# Designing a minibinder against UreE

The target is the urease accessory protein UreE from Sphingobacterium.

Target sequence: MHASDPKIDFLPLQWYEVNRTVIRRKTEGGSDVSLSRFPKMPIHDGEVVYATDEVIVKARIQPCTCIVLYTDDMATIGSFCFDVGNRHLPIFCIDDKIVVSYDGRLFQALFGKYGEKVKMETKVLDAEYAIKAFGNYL

Starting binder: SEKMLARLKELQRQMAEAKREDGPKSPRMYKLVAQFGANLAAYMNNLARVAAGGPDNDDDFEAYQ

Predicted starting complex, target first:
């Protein structure tokens, strides 16, 4: 009996879907998968979520537009995270920058207060970057 | 709110440690300050809720340490 290398397929996930207990959807290759996760653990980008002798399915966390804070001023970092925390939004730290998912009203408010330190960028919001805080959990 | 306050005090201790060991603008300090800001918001919202007669949400804490 001969085994060949398994094919690699990808399960597309939005960043906010990584803590779902049950996920049912098509992979990028067209296969149907159904996942159940207990205890609930976040799915990380590139994580193998399903594997057989024929196929390995990896999570692909979809890129999204994000609001990114550019500063090394600790008072500004704390104030920004306080403002976002007041809105009960998940907060990420990627490459020493604070990152949150884009929302137009949120961006207007943050840009109005922090000015050009606040920028829009496309990023993959992997759970490994999430900041642990009461009420801001993924 | 006792758990939230305890978390803030622990973050303050860790920030003092990170400042001494890694420096005030280090990656470790950056993350700790961010955590402090976010958790301060949660704490202040809980205090306001309790003052208005609402429940204390301490028991909803599921943070990873």
């Amino acid at each position: 009996m001969h085994a060949s290398d398994p094919k690699i397929d990808f399960l597309p996930l939005q960043w906010y879907e990584v803590n779902r207990t049950v996920i049912r959807r098509k992979t990028e290759g067209g296969s149907d998968v159904s996942l159940s996760r207990f205890p609930k653990m976040p799915i990380h980008d590139g994580e193998v979520v399903y594997a057989t002798d024929e196929v390995i399915v990896k999570a692909r966390i979809q890129p999204c537009t994000c609001i990114v804070l550019y500063t090394d001023d600790m008072a500004t970092i704390g104030s920004f995270c306080f403002d976002v925390g007041n809105r009960h939004l998940p907060i990420f730290c990627i490459d020493d920058k604070i990152v949150v998912s884009y929302d137009g009203r949120l961006f207007q408010a943050l840009f109005g207060k922090y000015g050009e330190k606040v920028k829009m960028e496309t990023k993959v919001l992997d759970a490994e970057y999430a900041i642990k805080a009461f009420g801001n959990y993924l | 709110s006792e758990k939230m306050l305890a978390r803030l005090k622990e973050l303050q201790r860790q920030m003092a440690e990170a400042k001494r060991e890694d420096g005030p603008k280090s990656p470790r300090m950056y993350k700790l300050v961010a955590q402090f800001g976010a958790n301060l918001a949660a704490y202040m919202n809980n205090l306001a809720r309790v003052a208005a007669g609402g429940p204390d949400n301490d028991d909803d804490f599921e943070a990873y340490q």

Every structure described here, and every gain, loss or lack of effect, is computed rather than measured.

## Along binder helix 2

The first round makes the change p.Gly37Met in helix 2, and predicted binding is much weaker. Gly37 only grazes the target's Gly78, Cys81 and Phe82, and with methionine the binder can no longer be placed reliably. Light contact need not mean spare room: glycine probably lets the binder and target helices approach more closely than a long side chain allows.

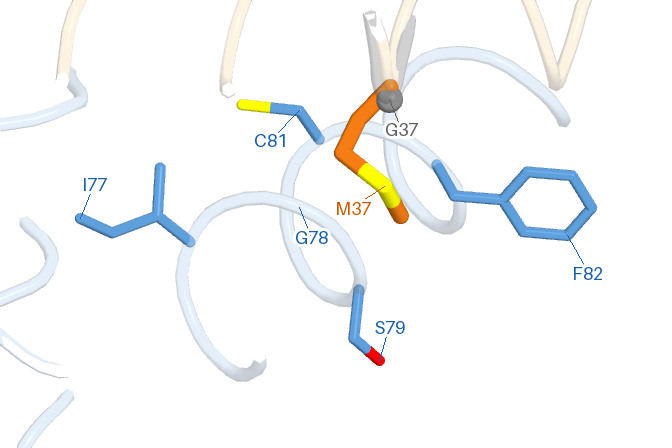
Change p.Gly37Met is overlaid on the earlier pose, with the old residue in gray, the new side chain in orange, and target residues including Gly78, Cys81 and Phe82 in blue. In every panel, a dashed line is a polar contact in that particular model; the text goes by what most predictions agree on, which may be fewer bonds.

Nearer the start of the helix, p.Tyr30Gln is computed to be highly unfavorable. Tyr30 lies against target residues including Met74, Ile77, Cys93 and Ile98, and hydrogen-bonds to the target backbone at Asp96 and Ile98. The glutamine variant yields no trustworthy complex. A polar amide is presumably a poor replacement for a ring on this largely nonpolar patch.

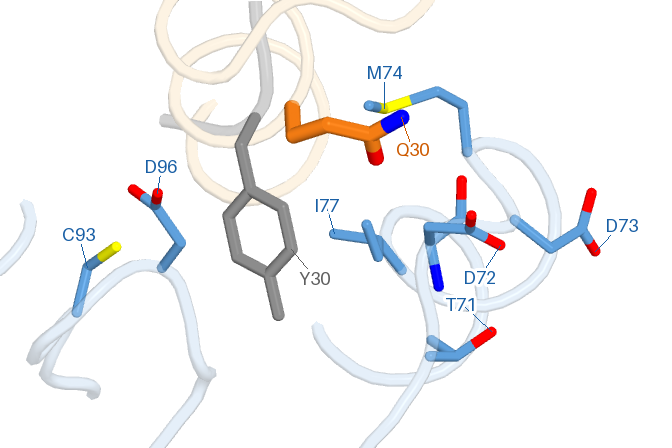
Change p.Tyr30Gln is overlaid on the earlier pose beside target Met74, Ile77, Cys93 and Asp96.

With p.Gln35Val, predicted binding is about the same. Both side chains rest on the target's Ile131, and binder Ala34 picks up a contact with target Ile98 to no evident benefit. Either residue seems able to cover this spot, and the working design remains the starting sequence.

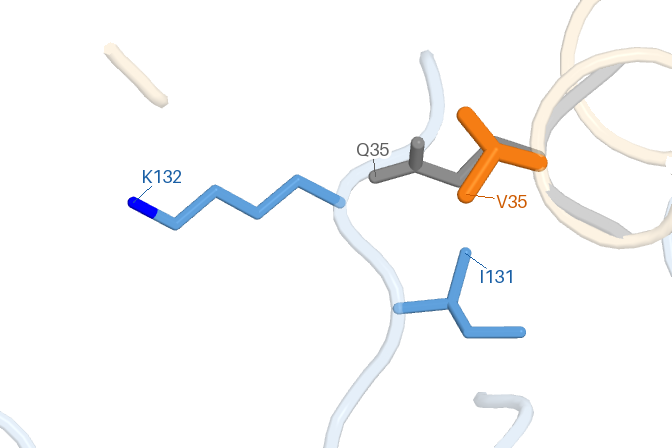
Change p.Gln35Val is shown with target Ile131 and Lys132.

Farther along helix 2, p.Met44Glu is predicted to strengthen binding. Methionine only brushes the target's Phe82, whereas glutamate settles against it, perhaps using its methylene groups while its charge stays in water. Binder Tyr30 also rearranges: it gains contact with target Asp72 and a hydrogen bond to the Thr71 backbone, while losing Cys93, Lys97 and its bond to Asp96. The benefit therefore may not be entirely local. Glu44 enters the working design.

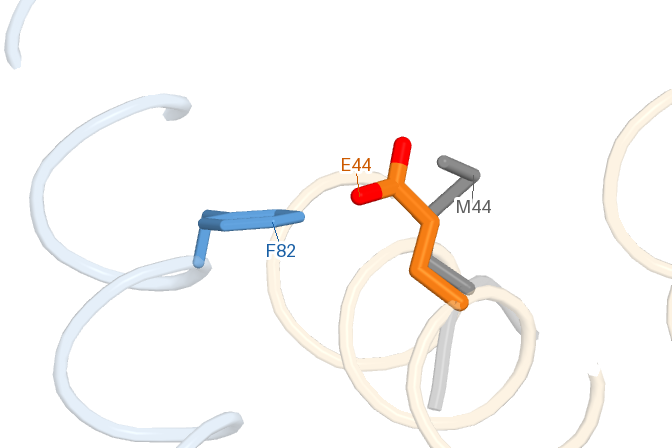
Change p.Met44Glu is shown beside target Phe82.

## Helix 3 and the patch around target Met74

The next round, p.Asp60Leu in helix 3, is expected to hurt binding. Asp60 makes glancing contact with the target's Phe134, while leucine finds no lasting partner. A nearby aromatic ring does not guarantee that a hydrophobic side chain will pack, and this position may be exposed enough to prefer a charge. Asp60 stays.

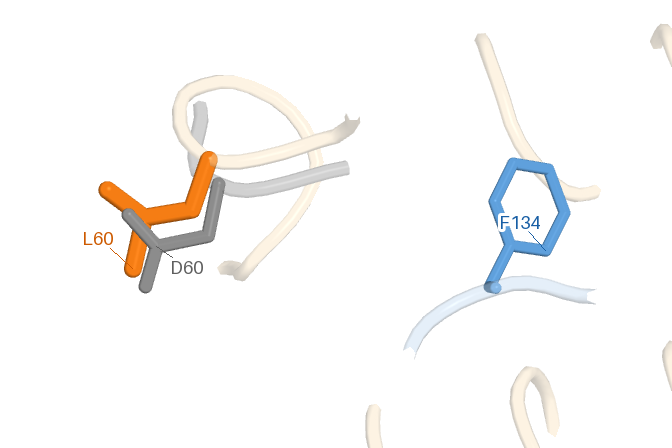
Change p.Asp60Leu is shown with target Phe134.

Back in helix 2, p.Tyr30Ile is superior by the score. Isoleucine gives up the tyrosine's hydrogen bond to target Thr71 and its contact with Asp72, but keeps Met74, Ile77 and Asp96. Elsewhere, binder Asn39 gains a hydrogen bond to the backbone of target Lys132, and binder Asn45 meets target His88. Read alongside the glutamine round, this suggests that position 30 needs nonpolar packing more than a ring or a hydrogen bond. The working design now carries Ile30 and Glu44.

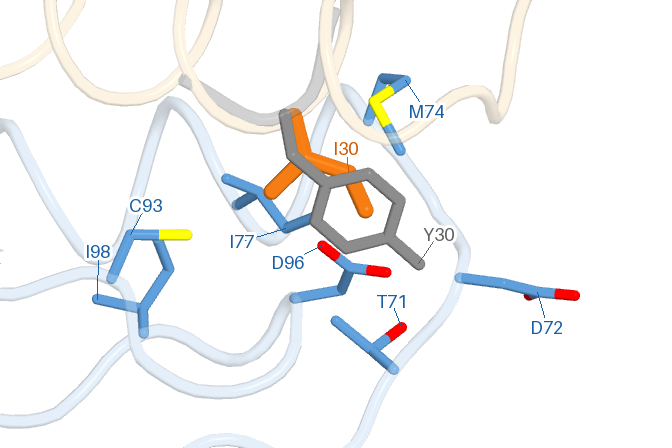
Change p.Tyr30Ile is shown among target Thr71, Asp72, Met74, Ile77 and Asp96.

## The middle of helix 2

Predicted binding is far weaker after p.Ala41Leu. The alanine nestles against the target's Phe82, Gly85 and Asn86, and the leucine variant has no dependable binding arrangement. Because target Gly85 has no side chain, the alanine's methyl group probably sits close to the target backbone, which cannot easily yield to extra bulk.

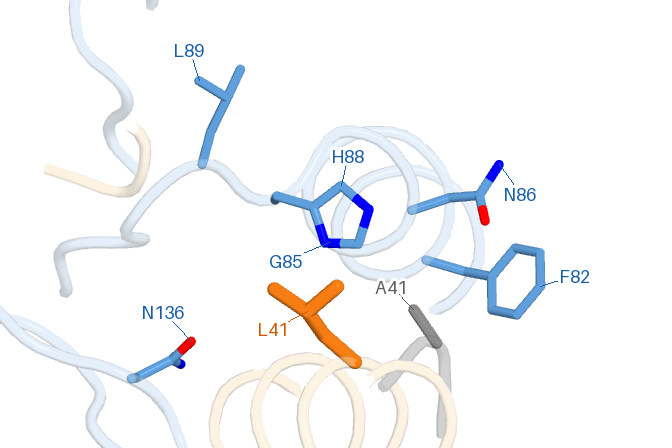
Change p.Ala41Leu is shown with target Phe82, Gly85, Asn86 and His88.

At the same position, p.Ala41Glu is also computed to be strongly unfavorable. The alanine's fit against the target helix again gives way to an uncertain placement. Burying a charge may add to the cost, but similar outcomes for a nonpolar and an acidic residue point to size as the shared problem. Ala41 is retained.

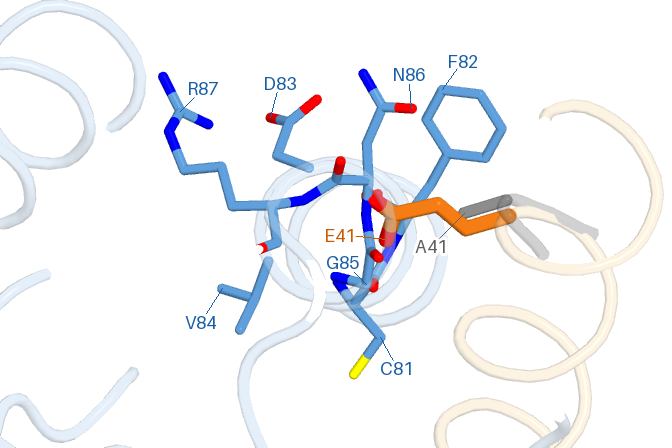
Change p.Ala41Glu is overlaid on the earlier pose near target Phe82, Gly85 and Asn86.

Two helical turns earlier, p.Ala34Met is predicted to weaken binding greatly. Ala34 touches the target's Ile131, while with methionine no convincing complex emerges. Binder positions 34, 37 and 41 fall on one face of the helix, so the methionine plausibly crowds the same close-fitting seam. The change is dropped.

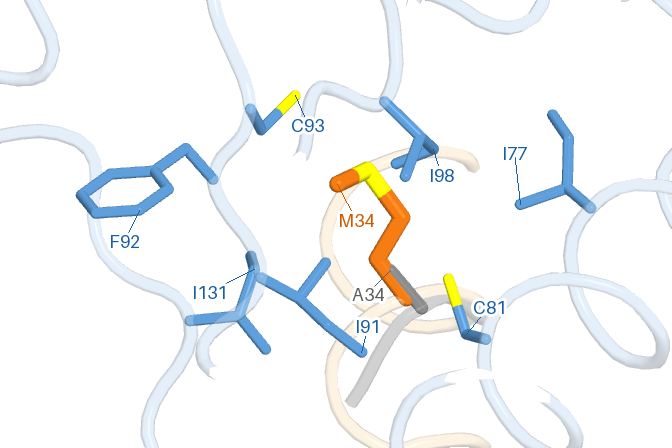
Change p.Ala34Met is overlaid on the earlier pose among target Ile77, Cys81, Ile98 and Ile131.

## The binder's C-terminal end and the face of helix 2

Near the end of helix 3, p.Tyr64Ala is computed to be roughly neutral. Tyr64 leans on the target's Tyr137, and alanine keeps no persistent contact. The aromatic pairing apparently contributes little, a reminder that a visible contact can be dispensable. The working design keeps Tyr64.

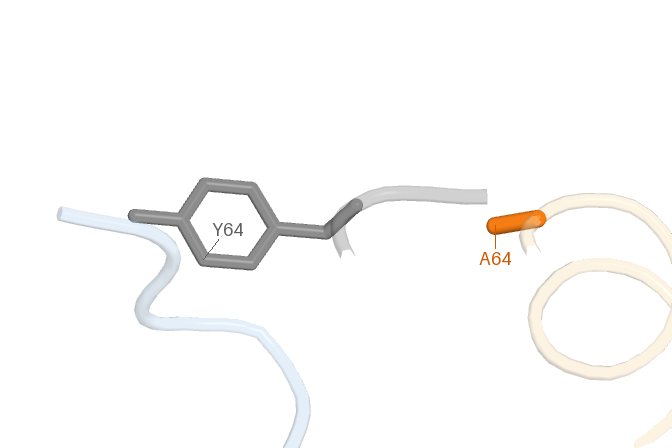
Change p.Tyr64Ala is shown with the old binder overlaid on the new pose and no target residue near enough to draw.

In helix 2, p.Val33Leu is far inferior by the score. Val33 sits against the target's Met74 and Ile77, but with leucine the binder's placement becomes unreliable. Both residues are hydrophobic, so shape is the likelier cause: leucine is longer and branches one carbon farther from the backbone.

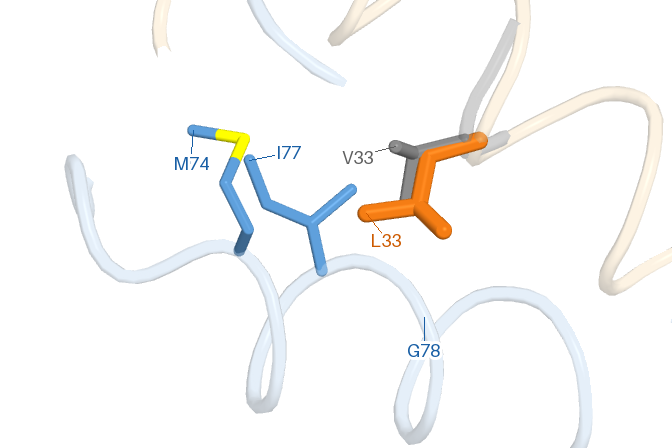
Change p.Val33Leu is shown with target Met74, Ile77 and Gly78.

Next door, p.Ala34Asp is expected to hurt binding severely. Where alanine rests on target Ile131, aspartate leaves no reliable complex to inspect. Although short, it is larger than alanine and would bring a carboxylate into nonpolar surroundings, probably shedding water without compensation.

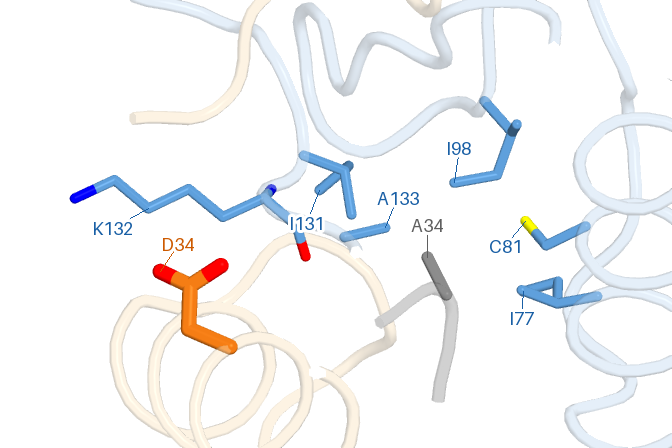
Change p.Ala34Asp is overlaid on the earlier pose near target Ile77, Ile98 and Ile131.

Another round at position 33, p.Val33Tyr, gives weaker predicted binding, though the loss is smaller than with leucine. Tyrosine reaches the same target residues as valine, Met74 and Ile77, so the contacts alone do not explain the decline. Nor does size alone, since tyrosine is larger than leucine. Valine's compact, beta-branched shape may simply fit best, and it stays.

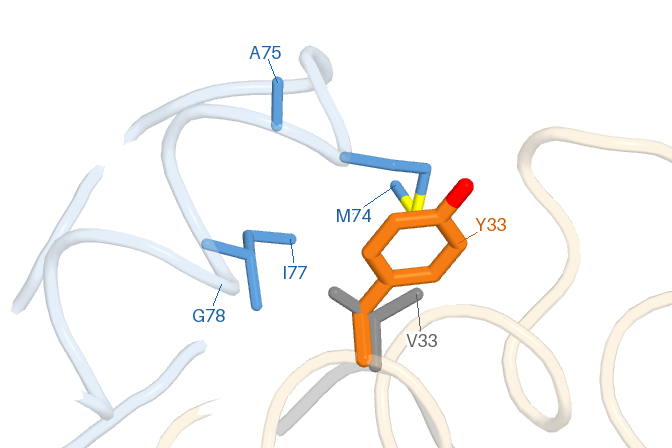
Change p.Val33Tyr is shown beside target Met74, Ala75, Ile77 and Gly78.

In helix 3, p.Asp60Glu leaves predicted binding essentially unchanged. In the current working design Asp60 skims the target's Tyr137, whereas the longer glutamate lies against Phe134. Binder Tyr64 gains contact with target Lys132, and binder Asn45 loses target His88. Since glutamate is tolerated and leucine is unfavorable, polarity or charge may matter more here than reach. The change is not adopted.

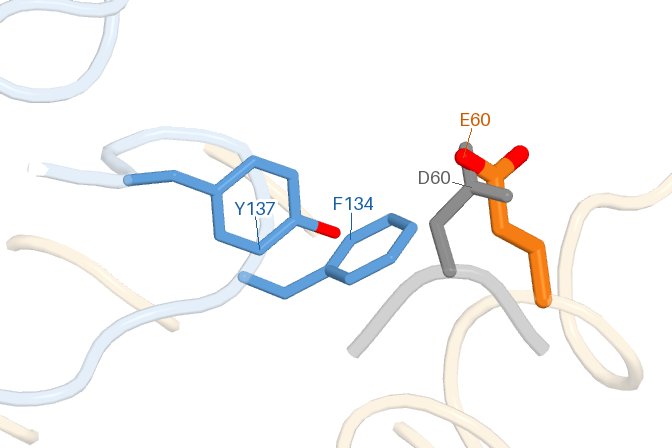
Change p.Asp60Glu is shown with target Phe134 and Tyr137.

Returning to helix 2, p.Ala34Glu is predicted to weaken binding sharply. The alanine's contact with target Ile131 is replaced by no well-defined arrangement. Glutamate's extra reach offers no rescue over aspartate, and uncharged methionine fares poorly too, so lack of room is the simplest inference for all three. Ala34 remains.

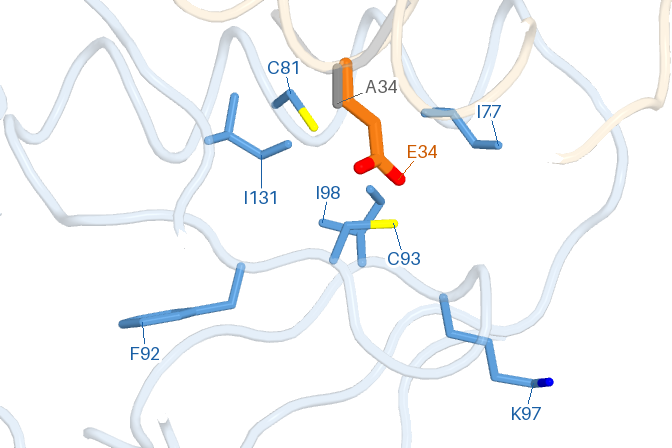
Change p.Ala34Glu is overlaid on the earlier pose among target Ile77, Cys93, Ile98 and Ile131.

## Helix 1 and the loop that follows it

In the loop before helix 2, p.Lys25Asn makes predicted binding much weaker. Lys25 lies against the target's Asp72 and forms a salt bridge with it. Asparagine, shorter and neutral, scarcely reaches target Asp72 and Met74, and a new contact between binder Tyr64 and target Lys132 does not compensate. Loss of the charge pair is the likely cause, and Lys25 is kept.

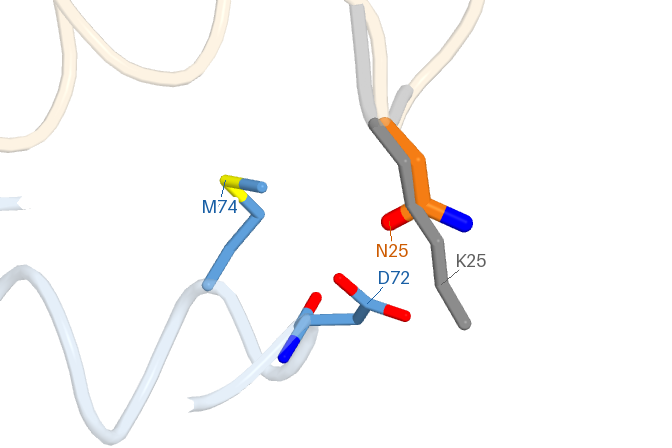
Change p.Lys25Asn is shown with target Asp72 and Met74.

In helix 1, p.Ala6Glu is computed to be favorable. Neither residue makes sustained contact with the target. Elsewhere, binder Gln35 takes over from Asn39 in hydrogen-bonding to the backbone of target Lys132, and binder Asp60 comes to rest on target Phe134. No direct contact explains the gain, though an effect on the binder's helix or overall charge is possible. Glu6 joins the working design.

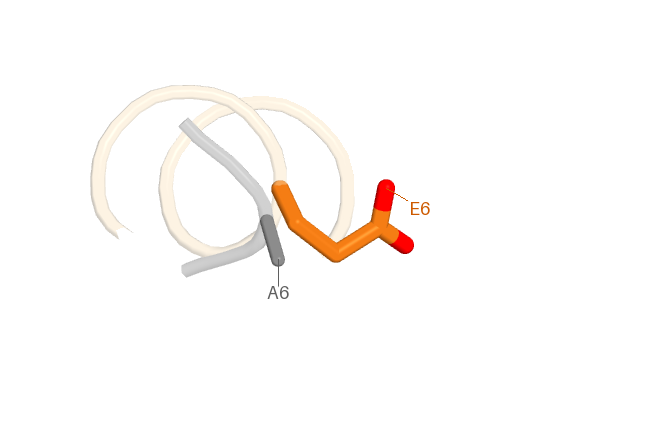
Change p.Ala6Glu is shown with no target residue close enough to draw.

## The whole interface

The best design overall combines p.Met44Glu, p.Tyr30Ile and p.Ala6Glu. Its predicted binding is far stronger than that of the starting binder, and its interface is modelled with confidence.

Final binder: SEKMLERLKELQRQMAEAKREDGPKSPRMIKLVAQFGANLAAYENNLARVAAGGPDNDDDFEAYQ

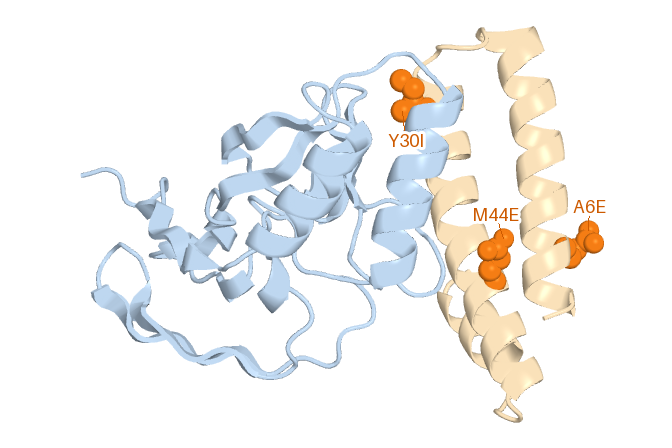
The final complex shows the target in pale blue, the binder in pale orange, and the side chains that differ from the start as orange spheres.

Against UreE, the predictions favor an interface carried by binder helix 2, with very small residues along its closest face: Ala34 at target Ile131, Gly37 near target Gly78 and Cys81, and Ala41 against target Phe82, Gly85 and Asn86. For the target's Met74 and Ile77, they favor compact, branched hydrophobic partners, the binder's Ile30 and Val33. On either side they favor a positive Lys25 that reaches target Asp72, and Glu44 against target Phe82.

The periphery appears more forgiving. Binder position 35 accepts glutamine or valine, position 64 can lose its ring, position 60 takes either acidic residue, and glutamate at position 6 is expected to help indirectly. The predictions argue against added bulk or charge at 34 and 41, a long side chain at 37, a polar amide at 30, longer replacements for Val33, leucine at 60, and giving up the salt bridge at 25.